Scientist: Which surface of the target does this minibinder cover?

Colleague: Mostly a pair of helices and the loop between them, plus a neighbouring patch, on transcription elongation factor GreA from the Parcubacteria group. All structures and binding effects here are model predictions, and experiments might show otherwise.

Scientist: The target sequence is: MGNQYFSKEGLEKLKEELQHRTDVLRPEIAQRIKEAKEQGDLTENAEFDAAKEAQSMNEGRIEGIRKILESAVIIKEGGAKHNIVGIGCTVEVESSGKRKKFVIVGVTESDPSKGLISNESPIGKALLGRKKGDVIKVSTPKGEMEYKIIDIK

The starting binder sequence is: GEPSEEEFKEIIRRAIRERNRELRRELDRKLEENRIYGGGPYRALKYYLEGLLRMMEFFREMRERLRRWRERMRRRQ

Here is the predicted structure of the unmutated complex.
């Protein structure tokens, strides 16, 4: 596994996620497994199966986060500032006559529904290093999309 | 009339199935948005776990609903 790049804030959020999953979710899921084992009259094994699956996923994520933290590299905020797309930048683009804003963030901070796209996503990778006026192509489920960079902040 | 215990359990089982379908539709929408906007596997797994946790809480709620119903029926005897 290669190094993973983070903002300082992104790394702190990852540590917060680890703490929450370890201190809150792990005991909660364990309690739900216990409760499901004690009561089988309503849902048979469905509740137990769901709780065991949640446990597996939570434990897997905990281990994944620990491995990420072992190789984490903090990326300093914006190198060439405002003229070139970097992590932490807000990028305004135009595609098919519509304007959109994206904020380039680390993988743990991404939230596409809020315009926070990962530096490792297809669109994030295509945007990094570009400058105002550049046109990029990104593959999407609907085919290739073309974006023109209007502004970088 | 009040339903028999088995009839009440079936009402609860139906509610559980309906909730599961609702949560699955919501998950499908989130996963489609994730695919379109490139959120990657980390985001997809987060959505899936969140759905499981919400379903587990609904199981707890339905178990409590049955417990309260049984107490009411015992008092009415």
């Amino acid at each position: 596994m290669g190094n993973q790049y983070f903002s300082k804030e992104g790394l702190e959020k990852l540590k917060e996620e680890l703490q929450h999953r370890t201190d809150v979710l792990r005991p909660e899921i364990a309690q739900r497994i216990k409760e499901a084992k004690e009561q089988g009259d309503l849902t048979e094994n469905a509740e137990f199966d769901a709780a065991k699956e949640a446990q597996s996923m939570n434990e897997g994520r905990i281990e994944g986060i620990r491995k990420i933290l072992e190789s984490a590299v903090i990326i300093k905020e914006g190198g060439a500032k405002h003229n070139i797309v970097g992590i932490g930048c807000t990028v305004e683009v135009e595609s098919s006559g519509k304007r959109k804003k994206f904020v380039i963030v680390g993988v743990t901070e991404s939230d596409p529904s809020k315009g926070l796209i990962s530096n490792e996503s297809p669109i994030g990778k295509a945007l990094l290093g570009r400058k105002k006026g550049d046109v990029i192509k990104v593959s999407t489920p609907k085919g290739e999309m073309e974006y023109k960079i209007i502004d970088i902040k | 009339g009040e339903p028999s215990e088995e009839e009440f359990k079936e009402i609860i089982r139906r509610a559980i199935r309906e909730r599961n379908r609702e949560l699955r539709r919501e998950l499908d929408r989130k996963l489609e948005e994730n695919r379109i906007y490139g959120g990657g596997p980390y985001r997809a797994l987060k959505y899936y776990l969140e759905g499981l946790l919400r379903m587990m809480e609904f199981f707890r709620e339905m178990r409590e609903r049955l417990r309260r119903w049984r107490e009411r029926m015992r008092r009415r005897q």

What happens in the first trial, R63S in the binder's second helix?

Colleague: It is predicted to weaken binding greatly. R63 forms a salt bridge with target E47 and rests against target Q39. Serine's placement is uncertain, but it probably lacks both the reach and the charge for that job. The start remains the working design.

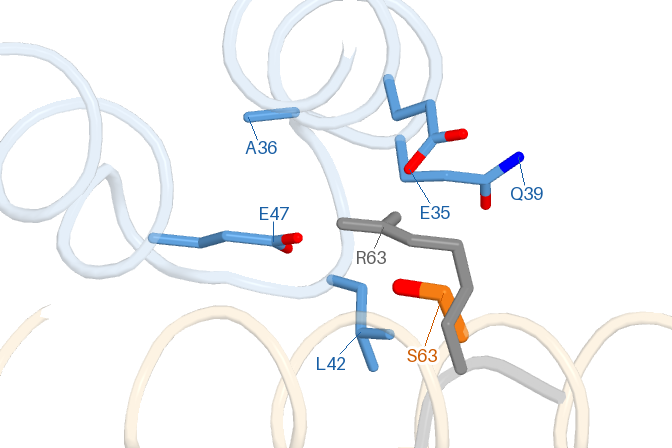
R63S near target E35, Q39 and E47, with the old side chain gray, the new one orange and target residues blue. Throughout, dashed lines are the polar contacts of just the one model drawn; the description keeps to bonds found in a majority of the models.

Scientist: What about L52N, in the same helix?

Colleague: That variant is less likely to bind, by the model. L52 lies against A50, E53 and A54 on a target helix. Asparagine cannot be placed reliably, though a polar amide seems a poor cover for two alanine methyl groups.

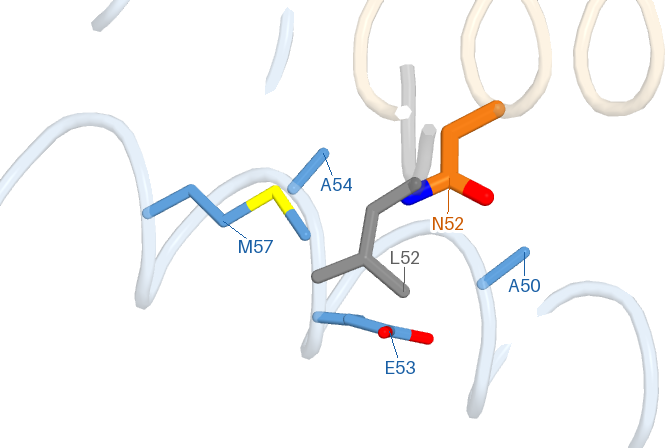
L52N beside target A50, E53 and A54.

Scientist: And R13W, in the first helix?

Colleague: It is inferior by the score. R13 hydrogen-bonds to the backbone of L42 in the target's loop, whereas tryptophan leans on target E44. That packing apparently fails to replace what arginine offers.

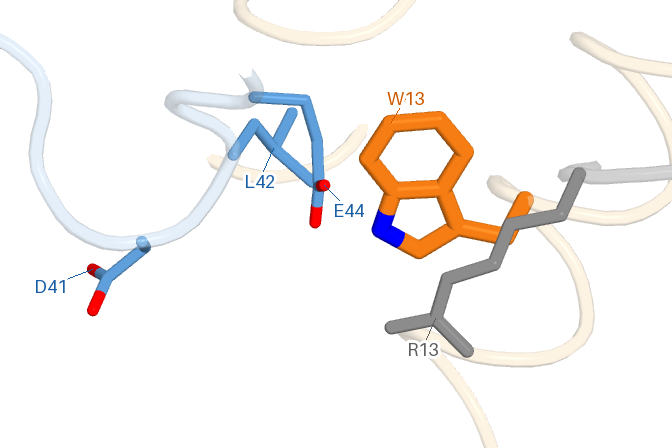
R13W with target D41, L42 and E44.

Scientist: How does R60K fare, back in the second helix?

Colleague: It is about as likely to bind, by the model, so arginine stays. R60 makes a salt bridge with target E35 and lies along target R32, despite their like charges. Lysine remains near R32 but loses the bridge and the packing, which suggests neither is essential.

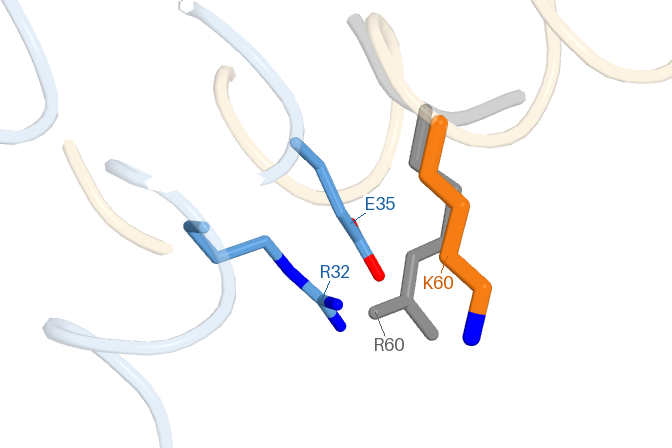
R60K near target R32 and E35.

Scientist: What does reversing a first-helix charge with R35E do?

Colleague: Predicted binding hardly changes, and the swap is left out. R35 only grazes P141 in a target loop, and glutamate finds no lasting partner, so there seems little to gain or lose.

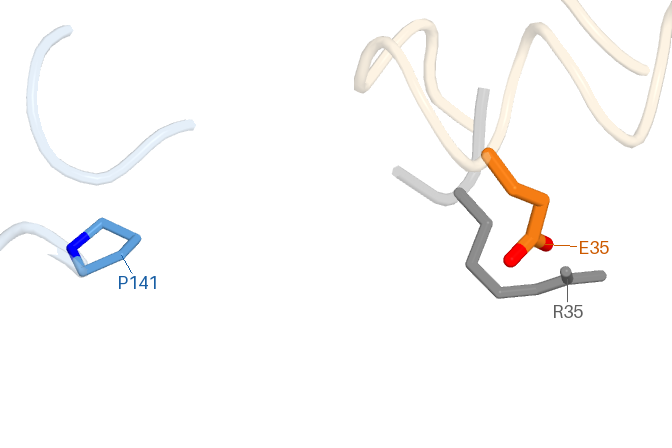
R35E beside target P141.

Scientist: Suppose position 52 takes histidine, L52H?

Colleague: The design is far less likely to bind, by the model. Histidine's contacts are unclear, but its polar ring may fit badly where leucine covers target A50 and A54. Together with asparagine, it suggests this spot prefers a nonpolar side chain.

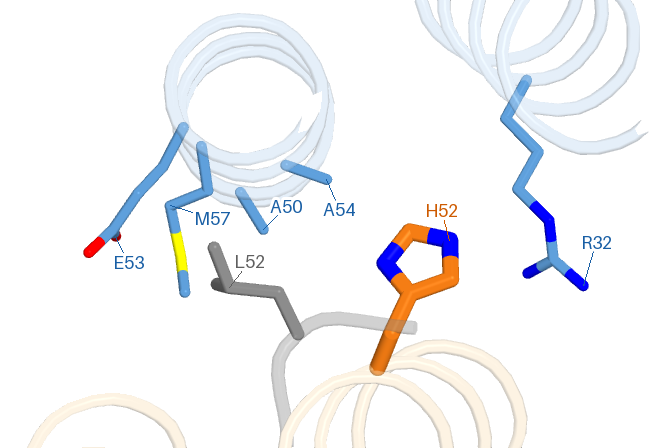
L52H among target A50, E53, A54 and M57.

Scientist: And the neighbouring swap, L53E?

Colleague: It is far inferior by the score. Binder L53 nestles against L25 and I29 on the other helix of the target's pair. No dependable arrangement emerges for glutamate, but burying a charge against those hydrocarbon side chains would likely be costly.

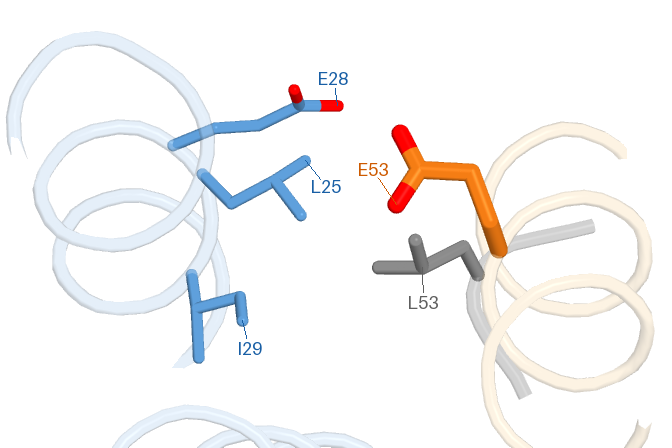
L53E laid onto the earlier design's pose, near target L25, E28 and I29.

Scientist: What comes of R13E?

Colleague: It is predicted to weaken binding. Its position is unresolved, but a glutamate side chain cannot donate arginine's hydrogen bond to the target L42 backbone. The loop's acidic D41 and E44 might also repel it.

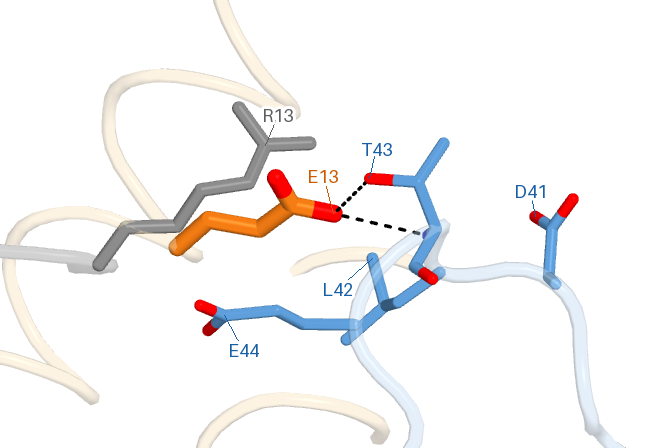
R13E by target D41, L42, T43 and E44.

Scientist: How about R60M?

Colleague: That is much less likely to bind, by the model, and its contacts cannot be read with confidence. Since lysine is tolerated without the bridge to target E35, what methionine lacks may be a positive charge near that acidic residue.

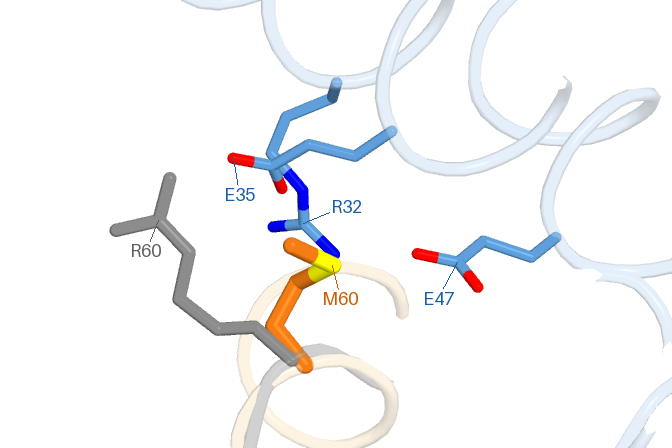
R60M overlaid on the earlier design's pose, with target R32, E35 and E47.

Scientist: What does L45E do, early in the second helix?

Colleague: It is predicted to strengthen binding, and it enters the working design. Leucine touches target M57. Glutamate keeps that contact and adds a salt bridge to target R21. The gain plausibly comes from a side chain whose carbon stem packs while its tip pairs with a charge.

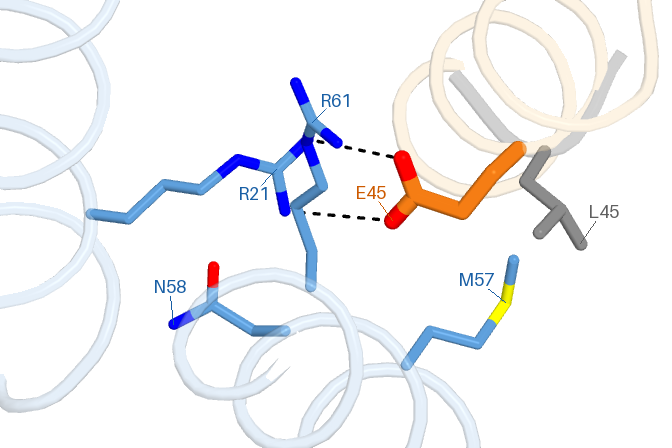
L45E with target R21, M57 and R61.

Scientist: With that in place, how does M56L compare?

Colleague: It is superior by the score and is carried forward too. In the middle of the second helix, both residues contact target R32, A50 and A51 and hydrogen-bond to R32 through their backbone. Elsewhere, binder R43 and L53 pick up packing against target D111 and I29, respectively, while binder E45 comes near the like-charged target E17. Leucine, being less flexible, may seat the helix better, though the local contacts don't show why.

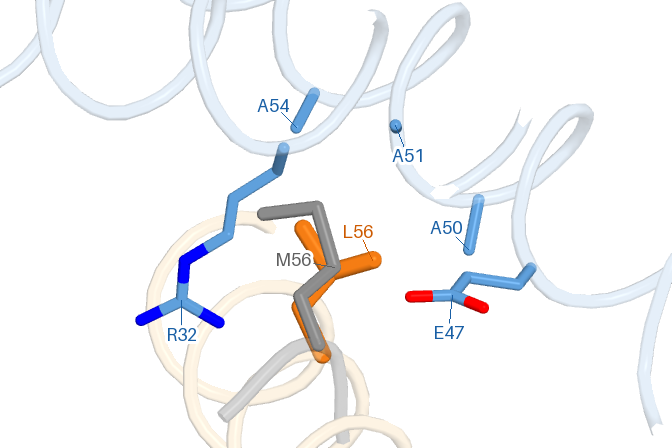
M56L against target R32, A50 and A51.

Scientist: And L49E, a turn along from position 45?

Colleague: It is level by the score, so leucine stays. Glutamate trades contact with target A54 for M57 and a salt bridge to R21. Binder R13 recovers its hydrogen bond, but binder Y37, Y42 and R43 lose packing on the neighbouring patch. The gains and losses may cancel.

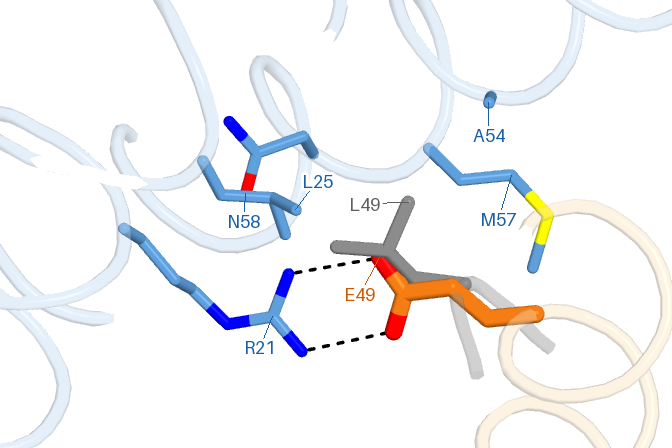
L49E among target R21, A54 and M57.

Scientist: What does R60K do in the present working design?

Colleague: Again, predicted binding is about unchanged, and arginine is kept. Lysine gives up the bridge to target E35 and the packing against R32, with a few contacts shifting elsewhere. That fits the idea that charge matters more here than exact geometry.

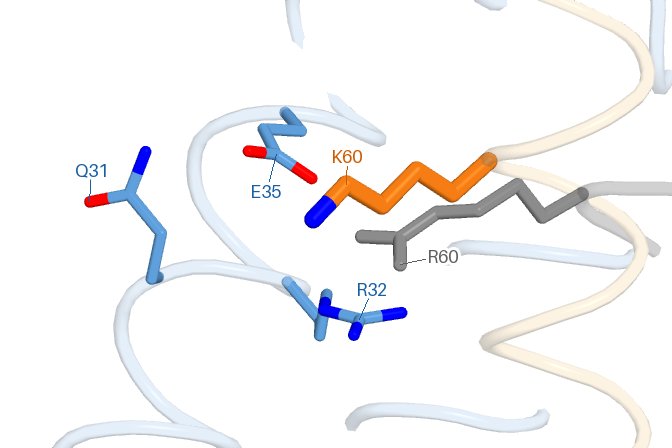
R60K alongside target Q31, R32 and E35.

Scientist: How does Y42E turn out, near the start of the second helix?

Colleague: The variant is more likely to bind, by the model, and becomes the working design. Tyrosine at this stage touches target R61 and T108, while glutamate retains only R61. No salt bridge appears, so the contacts leave the gain unexplained, although a negative charge near that arginine could help.

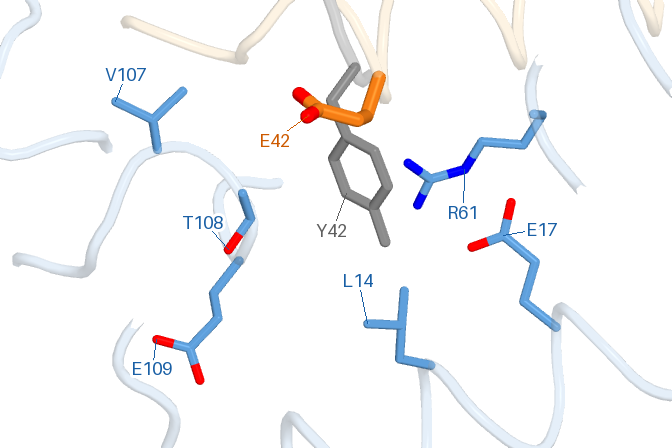
Y42E near target E17, R61, V107 and T108.

Scientist: What about an aromatic ring at position 56, L56F?

Colleague: It is predicted to weaken binding sharply. Phenylalanine keeps leucine's contacts and also reaches target A54. However, binder L53 loses target I29, and binder E45 parts from target R61 and E17. The ring may be too bulky, wedging its neighbours away from the surface.

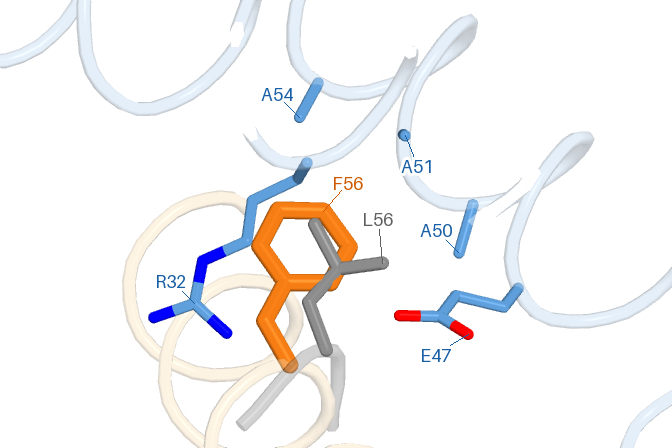
L56F against target R32, A50, A51 and A54.

Scientist: And E10R, in the first helix?

Colleague: It is roughly equal by the score and is not adopted. Neither side chain keeps a contact with the target, which probably explains why the charge reversal matters so little.

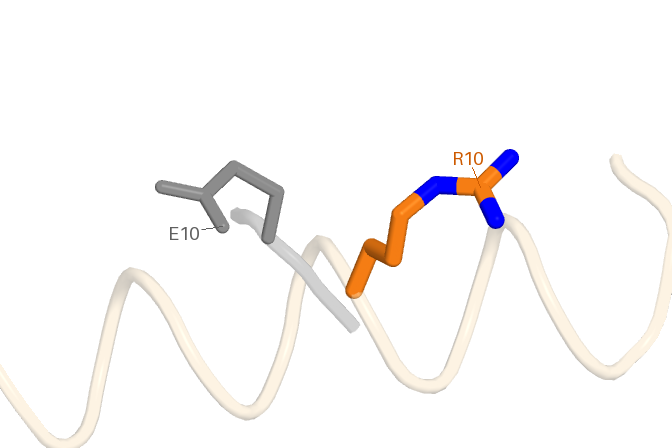
E10R, with no target residue close enough to be drawn.

Scientist: Which design is best overall?

Colleague: The one combining L45E, M56L and Y42E. It is far superior to the start by the score, and its interface is predicted with confidence.

Its sequence is: GEPSEEEFKEIIRRAIRERNRELRRELDRKLEENRIYGGGPERAEKYYLEGLLRMLEFFREMRERLRRWRERMRRRQ

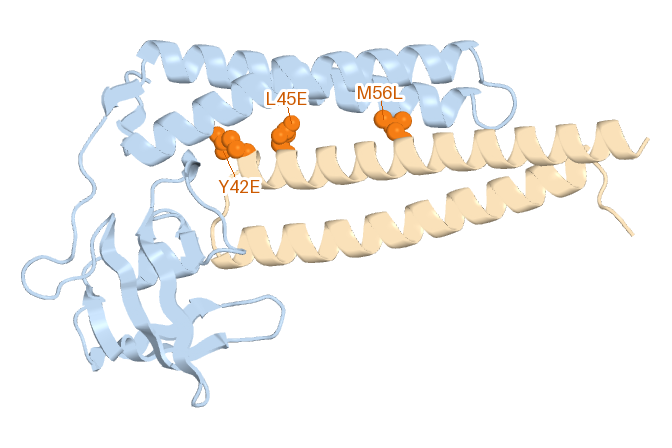
The final complex, with the target pale blue, the binder pale orange, and the side chains from Y42E, L45E and M56L as orange spheres.

Scientist: So what does this target want from a binder?

Colleague: The predictions favor a nonpolar stripe with matched charges around it. Binder leucines 49, 52, 53 and 56 cover the target's A50, A51, A54, L25 and I29. Binder F59 extends the stripe, Y48 hydrogen-bonds to target E53, and I12 and L66 meet target L42, though no swap tests those four.

At one end, the model prefers glutamates at binder 42 and 45, facing target R61 and R21. At the other, it prefers arginine at 63 and arginine or lysine at 60, near target E35 and E47. Arginine is also the best residue tried at 13, although its hydrogen bond is absent from the final interface. The predictions argue against polar side chains at 52 and 53, a bulky ring at 56, and removing the positive charge at 13, 60 or 63.